Q: A phenylalanine sits among lysines in a loop of the target, the C2 domain of rat Protein piccolo. The target sequence is: VMGEIKLALKKEMKTDGEQLIVEILQCRNITYKFKSPDHLPDLYVKLYVINISTQKKVIKKKTRVCRHDREPSFNETFRFSLSPAGHSLQILLFSNGGKFMKKTLIGEACIWLDKVDLRKRIVNWH

The starting design, a 90-residue minibinder, is: QEYPMTRKTRRDLRQFQRQNRQMFRRTKRKYPNDPREAWRIALDQLRDRYEDLGDNNRDAFPKREWRLYRRGVRREFRKDRRANRKIIFQ

Modelled complex:
């Protein structure tokens, strides 16, 4: 485990159908080996909602970049007009490298939405 | 007018583009009999990587420099796409 990311997941029934709500809250205990032990990274999270049967990424979103912070608090909420059934959620933590500089994958989590009780807000570290 | 490249940013861009070429070669190997599918998958990833390269650095610039940087990122995307198309289809 290279660190922890705190998420909140929920579905809501709207007049237009189901809505998936994903909150990207914070990261902690990042053990990734950066350039130096004192290095303060610029971190952001990408999330994908994936249709399991087709394996297609149907939604892509990312948080802002939280600069110079090893334990970022993003507290960003993403609302999607889709039924969570048959979908997975892929969460990727990246370090932004700077101008013309490649990003670095720090950690990754995958959540099978059919295996989570989304009827109420579920908050977990992953 | 072009975004001024330092020695460091040129080196970083070269490393970024080297990683992109490696990604295209890996994708080609995964789909040896379907180069159009390999192209579709790898191009989507290339587009995603250049979007991050541009968007994630918005905060790093005064407004005037941002326009030059974004233009440079778009130009480099087009060049990299052209080069990597050759990797897939040759």
């Amino acid at each position: 485990v290279m660190g922890e990311i705190k998420l909140a997941l929920k579905k809501e029934m709207k007049t237009d159908g189901e809505q998936l709500i994903v909150e990207i809250l914070q990261c902690r205990n990042i053990t990734y080996k950066f350039k130096s032990p004192d290095h303060l990274p610029d971190l952001y999270v990408k999330l994908y909602v994936i249709n399991i049967s087709t394996q297609k990424k149907v939604i892509k979103k990312k948080t802002r970049v939280c600069r110079h912070d090893r334990e970022p608090s993003f507290n960003e909420t993403f609302r999607f007009s889709l039924s969570p059934a048959g979908h997975s959620l892929q969460i990727l933590l990246f370090s932004n490298g700077g101008k013309f500089m490649k990003k670095t994958l720090i950690g990754e989590a995958c959540i099978w939405l059919d295996k989570v009780d989304l009827r109420k807000r579920i908050v977990n570290w992953h | 007018q072009e975004y001024p490249m330092t020695r460091k940013t040129r080196r970083d861009l070269r490393q970024f583009q080297r990683q992109n070429r490696q990604m295209f070669r890996r994708t080609k190997r995964k789909y040896p009999n379907d180069p159009r599918e390999a192209w579709r998958i790898a191009l989507d990833q290339l587009r995603d990587r250049y979007e991050d390269l541009g968007d994630n650095n918005r905060d790093a610039f005064p407004k005037r420099e941002w326009r030059l940087y974004r233009r440079g990122v778009r130009r480099e995307f087009r060049k990299d796409r052209r080069a990597n198309r050759k990797i897939i289809f040759q």

How do they meet?

A: All structures and outcomes here are computed predictions, with no assay behind them. The binder's three helices gather around target Phe100, in the loop spanning Gly98 to Lys103. Helix 2 also crosses the target strands bearing Tyr44, Lys46, Lys60 and Lys62.

Q: Binder Phe16, in helix 1, rests against target Lys102. What does Phe16Leu do?

A: Predicted binding is much weaker, and no reliable bound arrangement emerges. Leucine's shorter, branched side chain may fit poorly along the lysine.

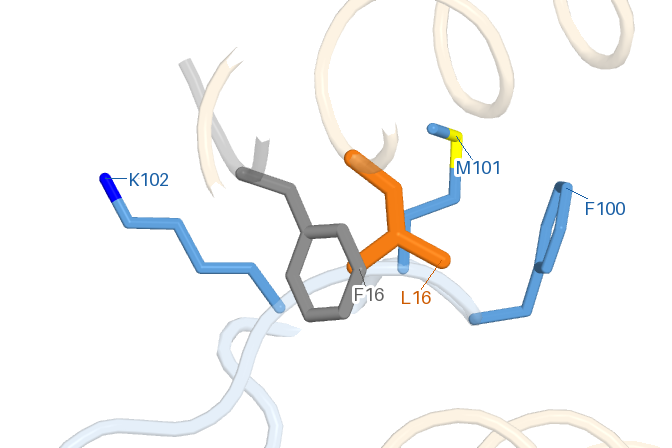
Phe16Leu is shown with the old side chain gray, the new one orange, and target Phe100, Met101 and Lys102 blue. These views use one predicted model apiece and draw its polar contacts as dashes; the discussion ignores those that don't recur across predictions.

Q: Binder Leu53, in helix 2, touches target Phe100 and Met101. What about Leu53Arg?

A: The design is predicted to bind much more weakly, and its placement is uncertain. Arginine probably spoils a hydrophobic contact while bringing positive charge toward a positive loop.

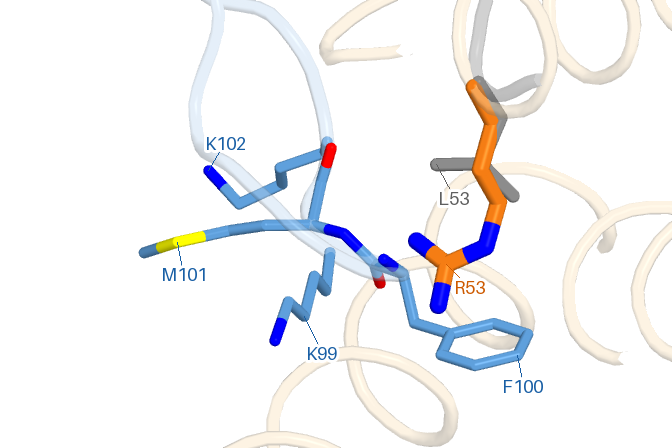
Leu53Arg is overlaid on the earlier pose, beside target Lys99, Phe100, Met101 and Lys102.

Q: In helix 3, binder Tyr69 contacts target Lys99 and Phe100, hydrogen-bonding to the latter's backbone. How does Tyr69Asp fare?

A: Modelled binding is weaker, with no dependable pose. Aspartate suits the loop's charge but presumably lacks the ring's reach and surface.

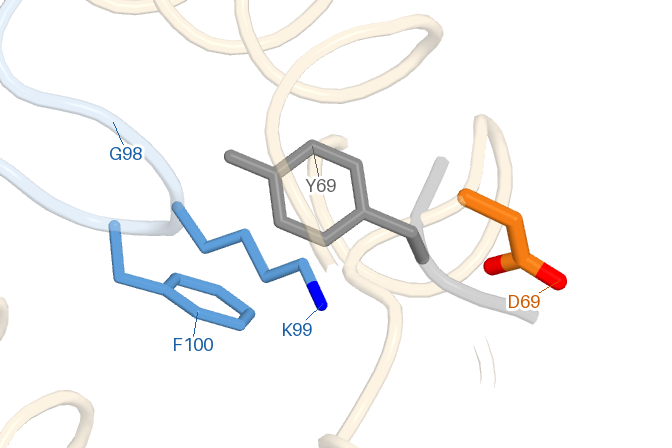
Tyr69Asp is overlaid on the earlier pose, beside target Gly98, Lys99 and Phe100.

Q: Binder loop residue Tyr3 hydrogen-bonds to target Lys99 and touches Phe100, while Lys8 in helix 1 grazes target Met101. What follows from Tyr3Ala + Lys8Arg?

A: Predicted binding weakens, and the new contacts are uncertain. Losing the tyrosine is a plausible cause, though neither replacement is isolated.

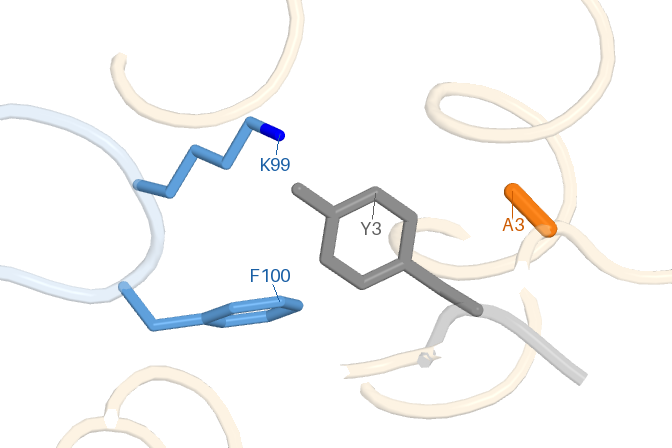
Tyr3Ala appears with target Lys99 and Phe100.

Q: And Asp12Tyr + Leu53Tyr? Both old residues touch target Met101, Asp12 from helix 1, and Leu53 also meets target Phe100.

A: Much weaker binding is predicted, without a settled pose. Two bulky rings may crowd the loop, but either could be responsible.

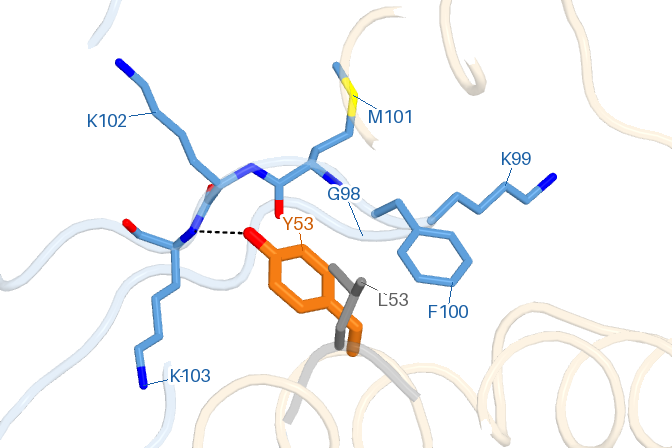
Leu53Tyr appears with target Gly98 through Lys103.

Q: Binder Asp48, in helix 2, forms salt bridges with target Lys46, Lys60 and Lys103. What happens with Asp48Ser?

A: Computed binding becomes far weaker, and the binder cannot be placed reliably. Neutral serine probably leaves the clustered lysines short of a countercharge.

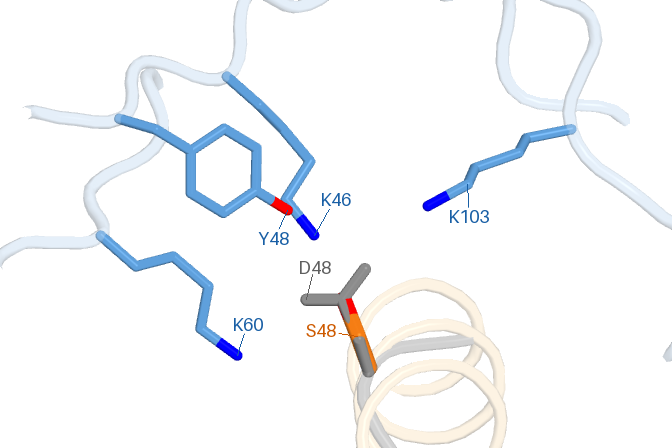
Asp48Ser is overlaid on the earlier pose, beside target Lys46, Tyr48, Lys60 and Lys103.

Q: Binder Thr9, in helix 1, only brushes target Lys99 and Phe100. What does Thr9Asp do?

A: Predicted binding is stronger, and this design displaces the start as the incumbent, the base for further replacements. Asp9 lies against target Phe100 and forms a salt bridge with Lys99, the likely benefit. Binder Asp12 also reaches Phe100, which loses its contact with binder Val73 and its hydrogen bond with Tyr69.

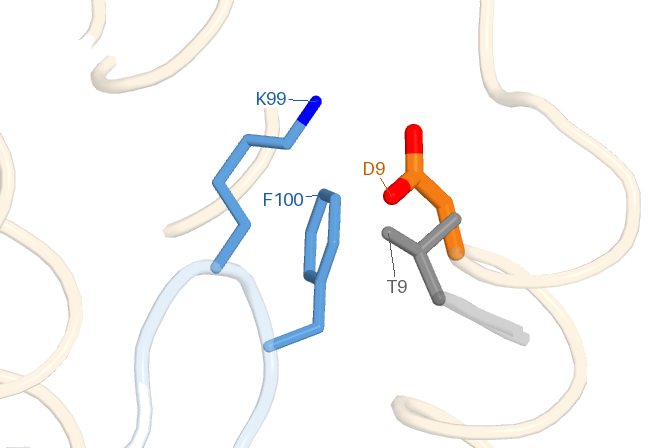
Thr9Asp appears with target Lys99 and Phe100.

Q: Binder Phe16 meets target Lys102, and Asp55 in helix 2 forms a salt bridge with target Lys62. What about Phe16Val + Asp55Met?

A: The pair gives much weaker predicted binding and no trustworthy pose. Valine's short reach, the lost charge or both could explain it.

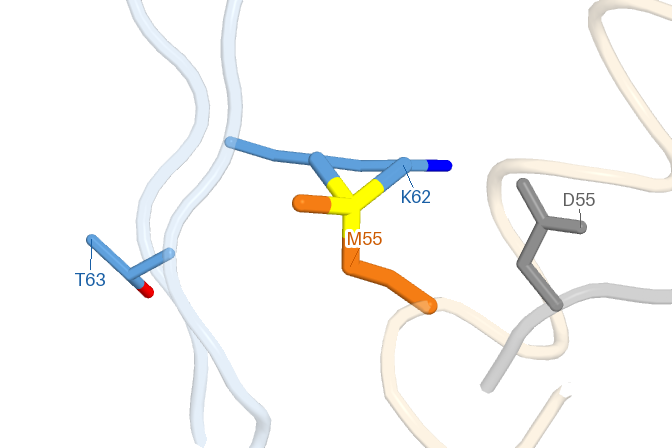
Asp55Met appears with target Lys62 and Thr63.

Q: Binder Asp52, in helix 2, hydrogen-bonds to target Tyr44 and pairs with Lys46, Lys62 and Lys103. How does Asp52Met compare?

A: Binding is predicted to be far weaker, with the arrangement unresolved. Methionine cannot form salt bridges, so this polar network probably unravels.

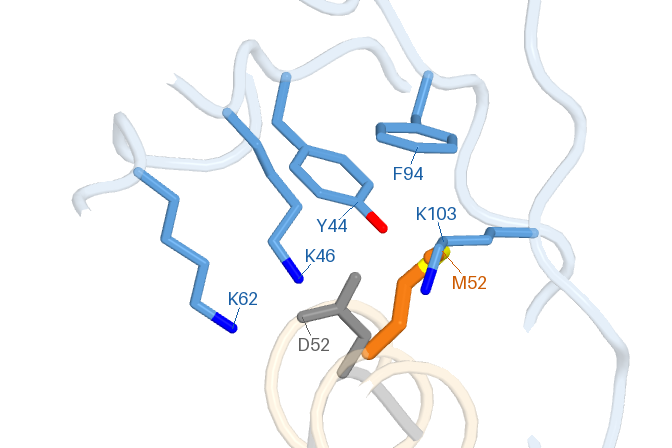
Asp52Met is overlaid on the earlier pose, beside target Tyr44, Lys46, Lys62, Phe94 and Lys103.

Q: Binder Gly72, in helix 3, has no consistent target contact. What comes of Gly72Phe?

A: Predicted binding is about the same, so the incumbent stays. The ring reaches target Phe100, but binder Leu53 loses target Met101, and binder Asn57 loses hydrogen bonds to target Asn96 and Gly98. Gains and losses may cancel.

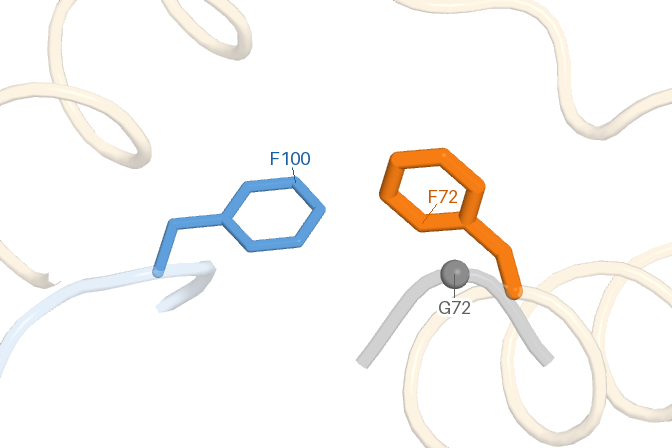
Gly72Phe appears with target Phe100.

Q: What about Leu53Ser, at the leucine touching target Phe100 and Met101?

A: Modelled binding is much weaker, with no clear pose. Together with the arginine and tyrosine designs, this suggests a need for a medium-sized hydrophobic side chain.

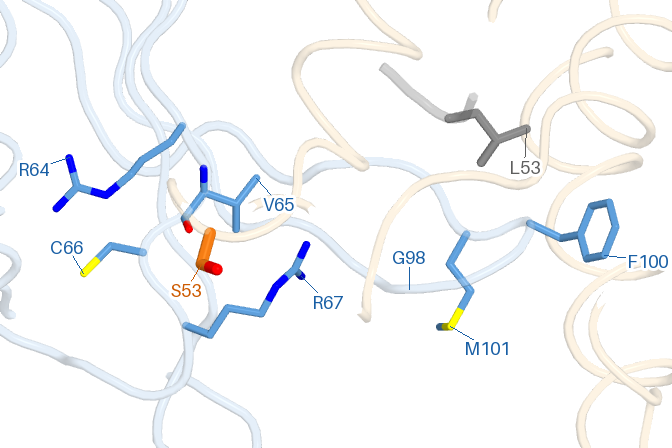
Leu53Ser is overlaid on the earlier pose, with target residues including Gly98, Phe100 and Met101.

Q: Binder Arg49, in helix 2, skims target Lys102 and Lys103. What does Arg49Asp do?

A: It strengthens predicted binding and joins Thr9Asp in the incumbent. Asp49 forms salt bridges with both lysines, and binder Asn20 gains a hydrogen bond to target Lys102. The charge reversal probably turns repulsion into attraction.

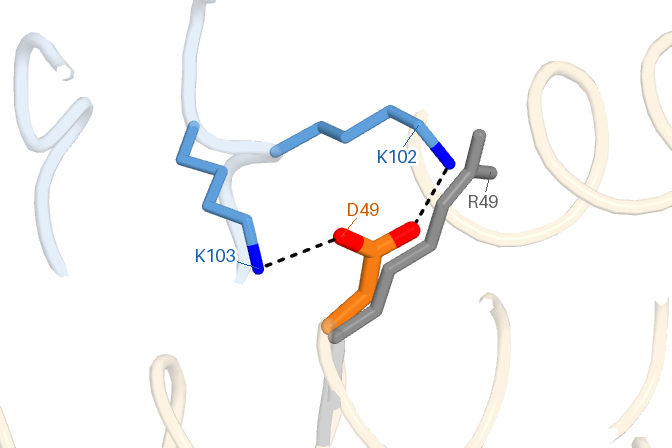
Arg49Asp appears with target Lys102 and Lys103.

Q: Binder Asp9 meets target Lys99 and Phe100, while Asp48 engages the target's lysine cluster and now Tyr48. How does Asp9Glu + Asp48Trp fare?

A: Computed binding is far weaker. Glu9 keeps the salt bridge, while Trp48 keeps the hydrogen bond to Tyr48 and lies against target Lys46 and Lys60 through Lys62. Binder Arg40 also nears the like-charged target Lys56. Added packing probably cannot repay the salt bridges lost at position 48, though Glu9 may contribute.

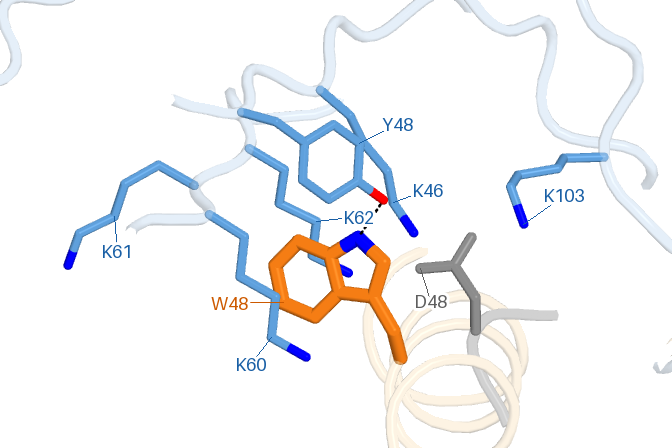
Asp48Trp appears with target Lys46, Tyr48, Lys60, Lys61, Lys62 and Lys103.

Q: Binder Asp48 and Asp49 together pair with target Lys46, Lys60, Lys102 and Lys103. What about Asp48Asn + Asp49Met?

A: This design has much weaker predicted binding. Asn48 hydrogen-bonds to Lys60, and Met49 touches Lys102 and Lys103, but both positions lose their salt bridges. Neutral contacts seem a poor substitute here.

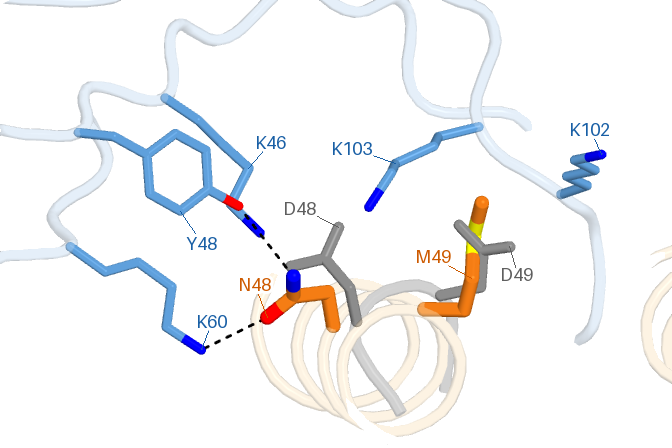
Asp48Asn + Asp49Met appears with target Lys46, Tyr48, Lys60, Lys102 and Lys103.

Q: Binder Gly54, in helix 2, makes no lasting target contact, and binder loop residue Phe61 leans on target Lys99. What happens with Gly54Ile + Phe61Met?

A: Stronger binding is predicted, and both replacements enter the incumbent. Ile54 still lacks a steady target partner, and Met61 only grazes Lys99. Binder Asn57 now touches that lysine and Tyr69 hydrogen-bonds to its backbone, but other interactions disappear, so the contacts offer no clear explanation. Replacing glycine might steady the helix, though neither replacement can be credited alone.

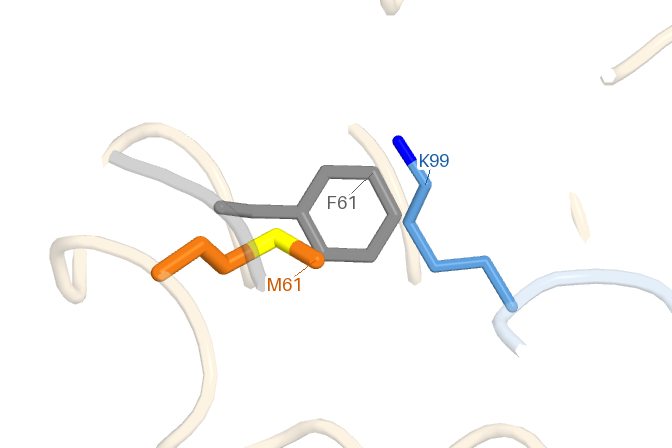
Phe61Met appears with target Lys99.

Q: In helix 1, binder Lys8 brushes target Met101, and Gln19 touches target Lys102. What does Lys8Gln + Gln19Met do?

A: Predicted binding hardly changes, and the incumbent stands. Gln8 has no stable contact and Met19 still touches Lys102, suggesting tolerant positions.

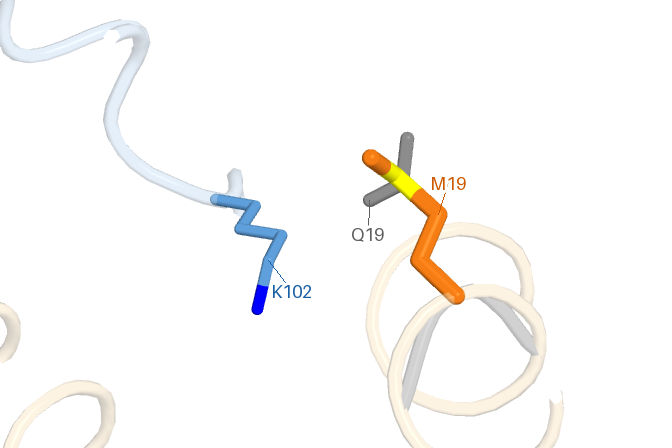
Gln19Met appears with target Lys102.

Q: Binder Phe16 now lies against target Met101 and Lys102. How does Phe16Gln compare?

A: Modelled binding stays roughly level, so Phe16 is kept. Gln16 retains both contacts and hydrogen-bonds to the backbone of target Phe100 and Lys102, although binder Asp9 loses its salt bridge. Glutamine's reach and polar tip may compensate for the ring in a way leucine cannot, though the surrounding design differs too.

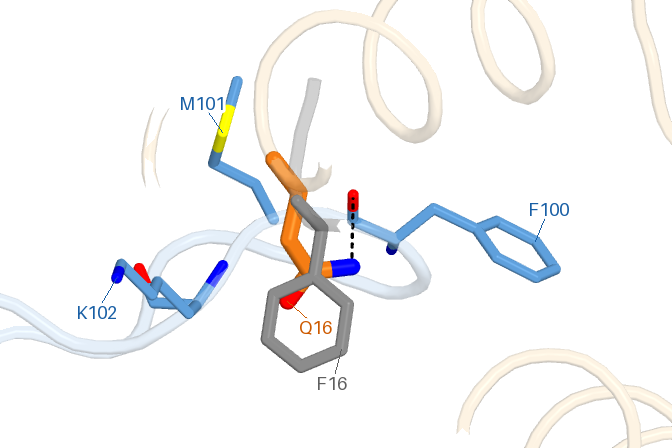
Phe16Gln appears with target Phe100, Met101 and Lys102.

Q: Which design ranks highest overall?

A: It carries Thr9Asp + Arg49Asp + Gly54Ile + Phe61Met, and its predicted binding is much stronger than the start's, with a confidently modelled interface. Its sequence is: QEYPMTRKDRRDLRQFQRQNRQMFRRTKRKYPNDPREAWRIALDQLRDDYEDLIDNNRDAMPKREWRLYRRGVRREFRKDRRANRKIIFQ

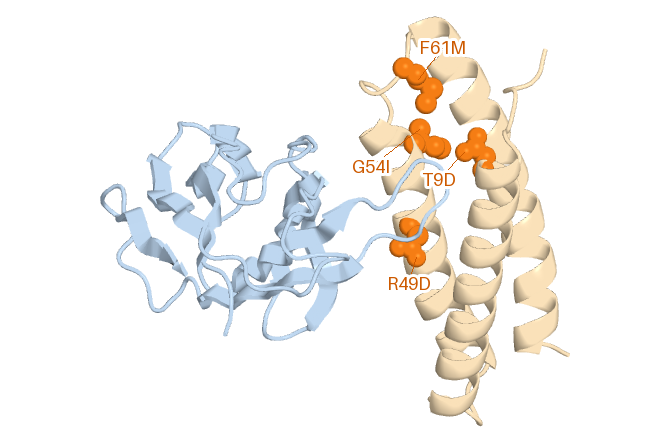
The final complex shows the target pale blue, the binder pale orange and side chains differing from the start as orange spheres.

Q: What does this target want from a binder?

A: The predictions favor acidic side chains facing its lysines and a close hydrophobic fit around its Phe100. Binder Asp48, Asp49 and Asp52 carry the charged contact along helix 2, while Asp9 pairs with target Lys99. Around Phe100, they favor leucine at binder position 53, tyrosine at 69 and probably tyrosine at 3. Position 16 accepts phenylalanine or glutamine, and Ile54 and Met61 are favored as a pair. They argue against neutralizing the helix 2 aspartates, putting shorter branched residues at 16, or making 53 positive, small and polar, or probably bulky.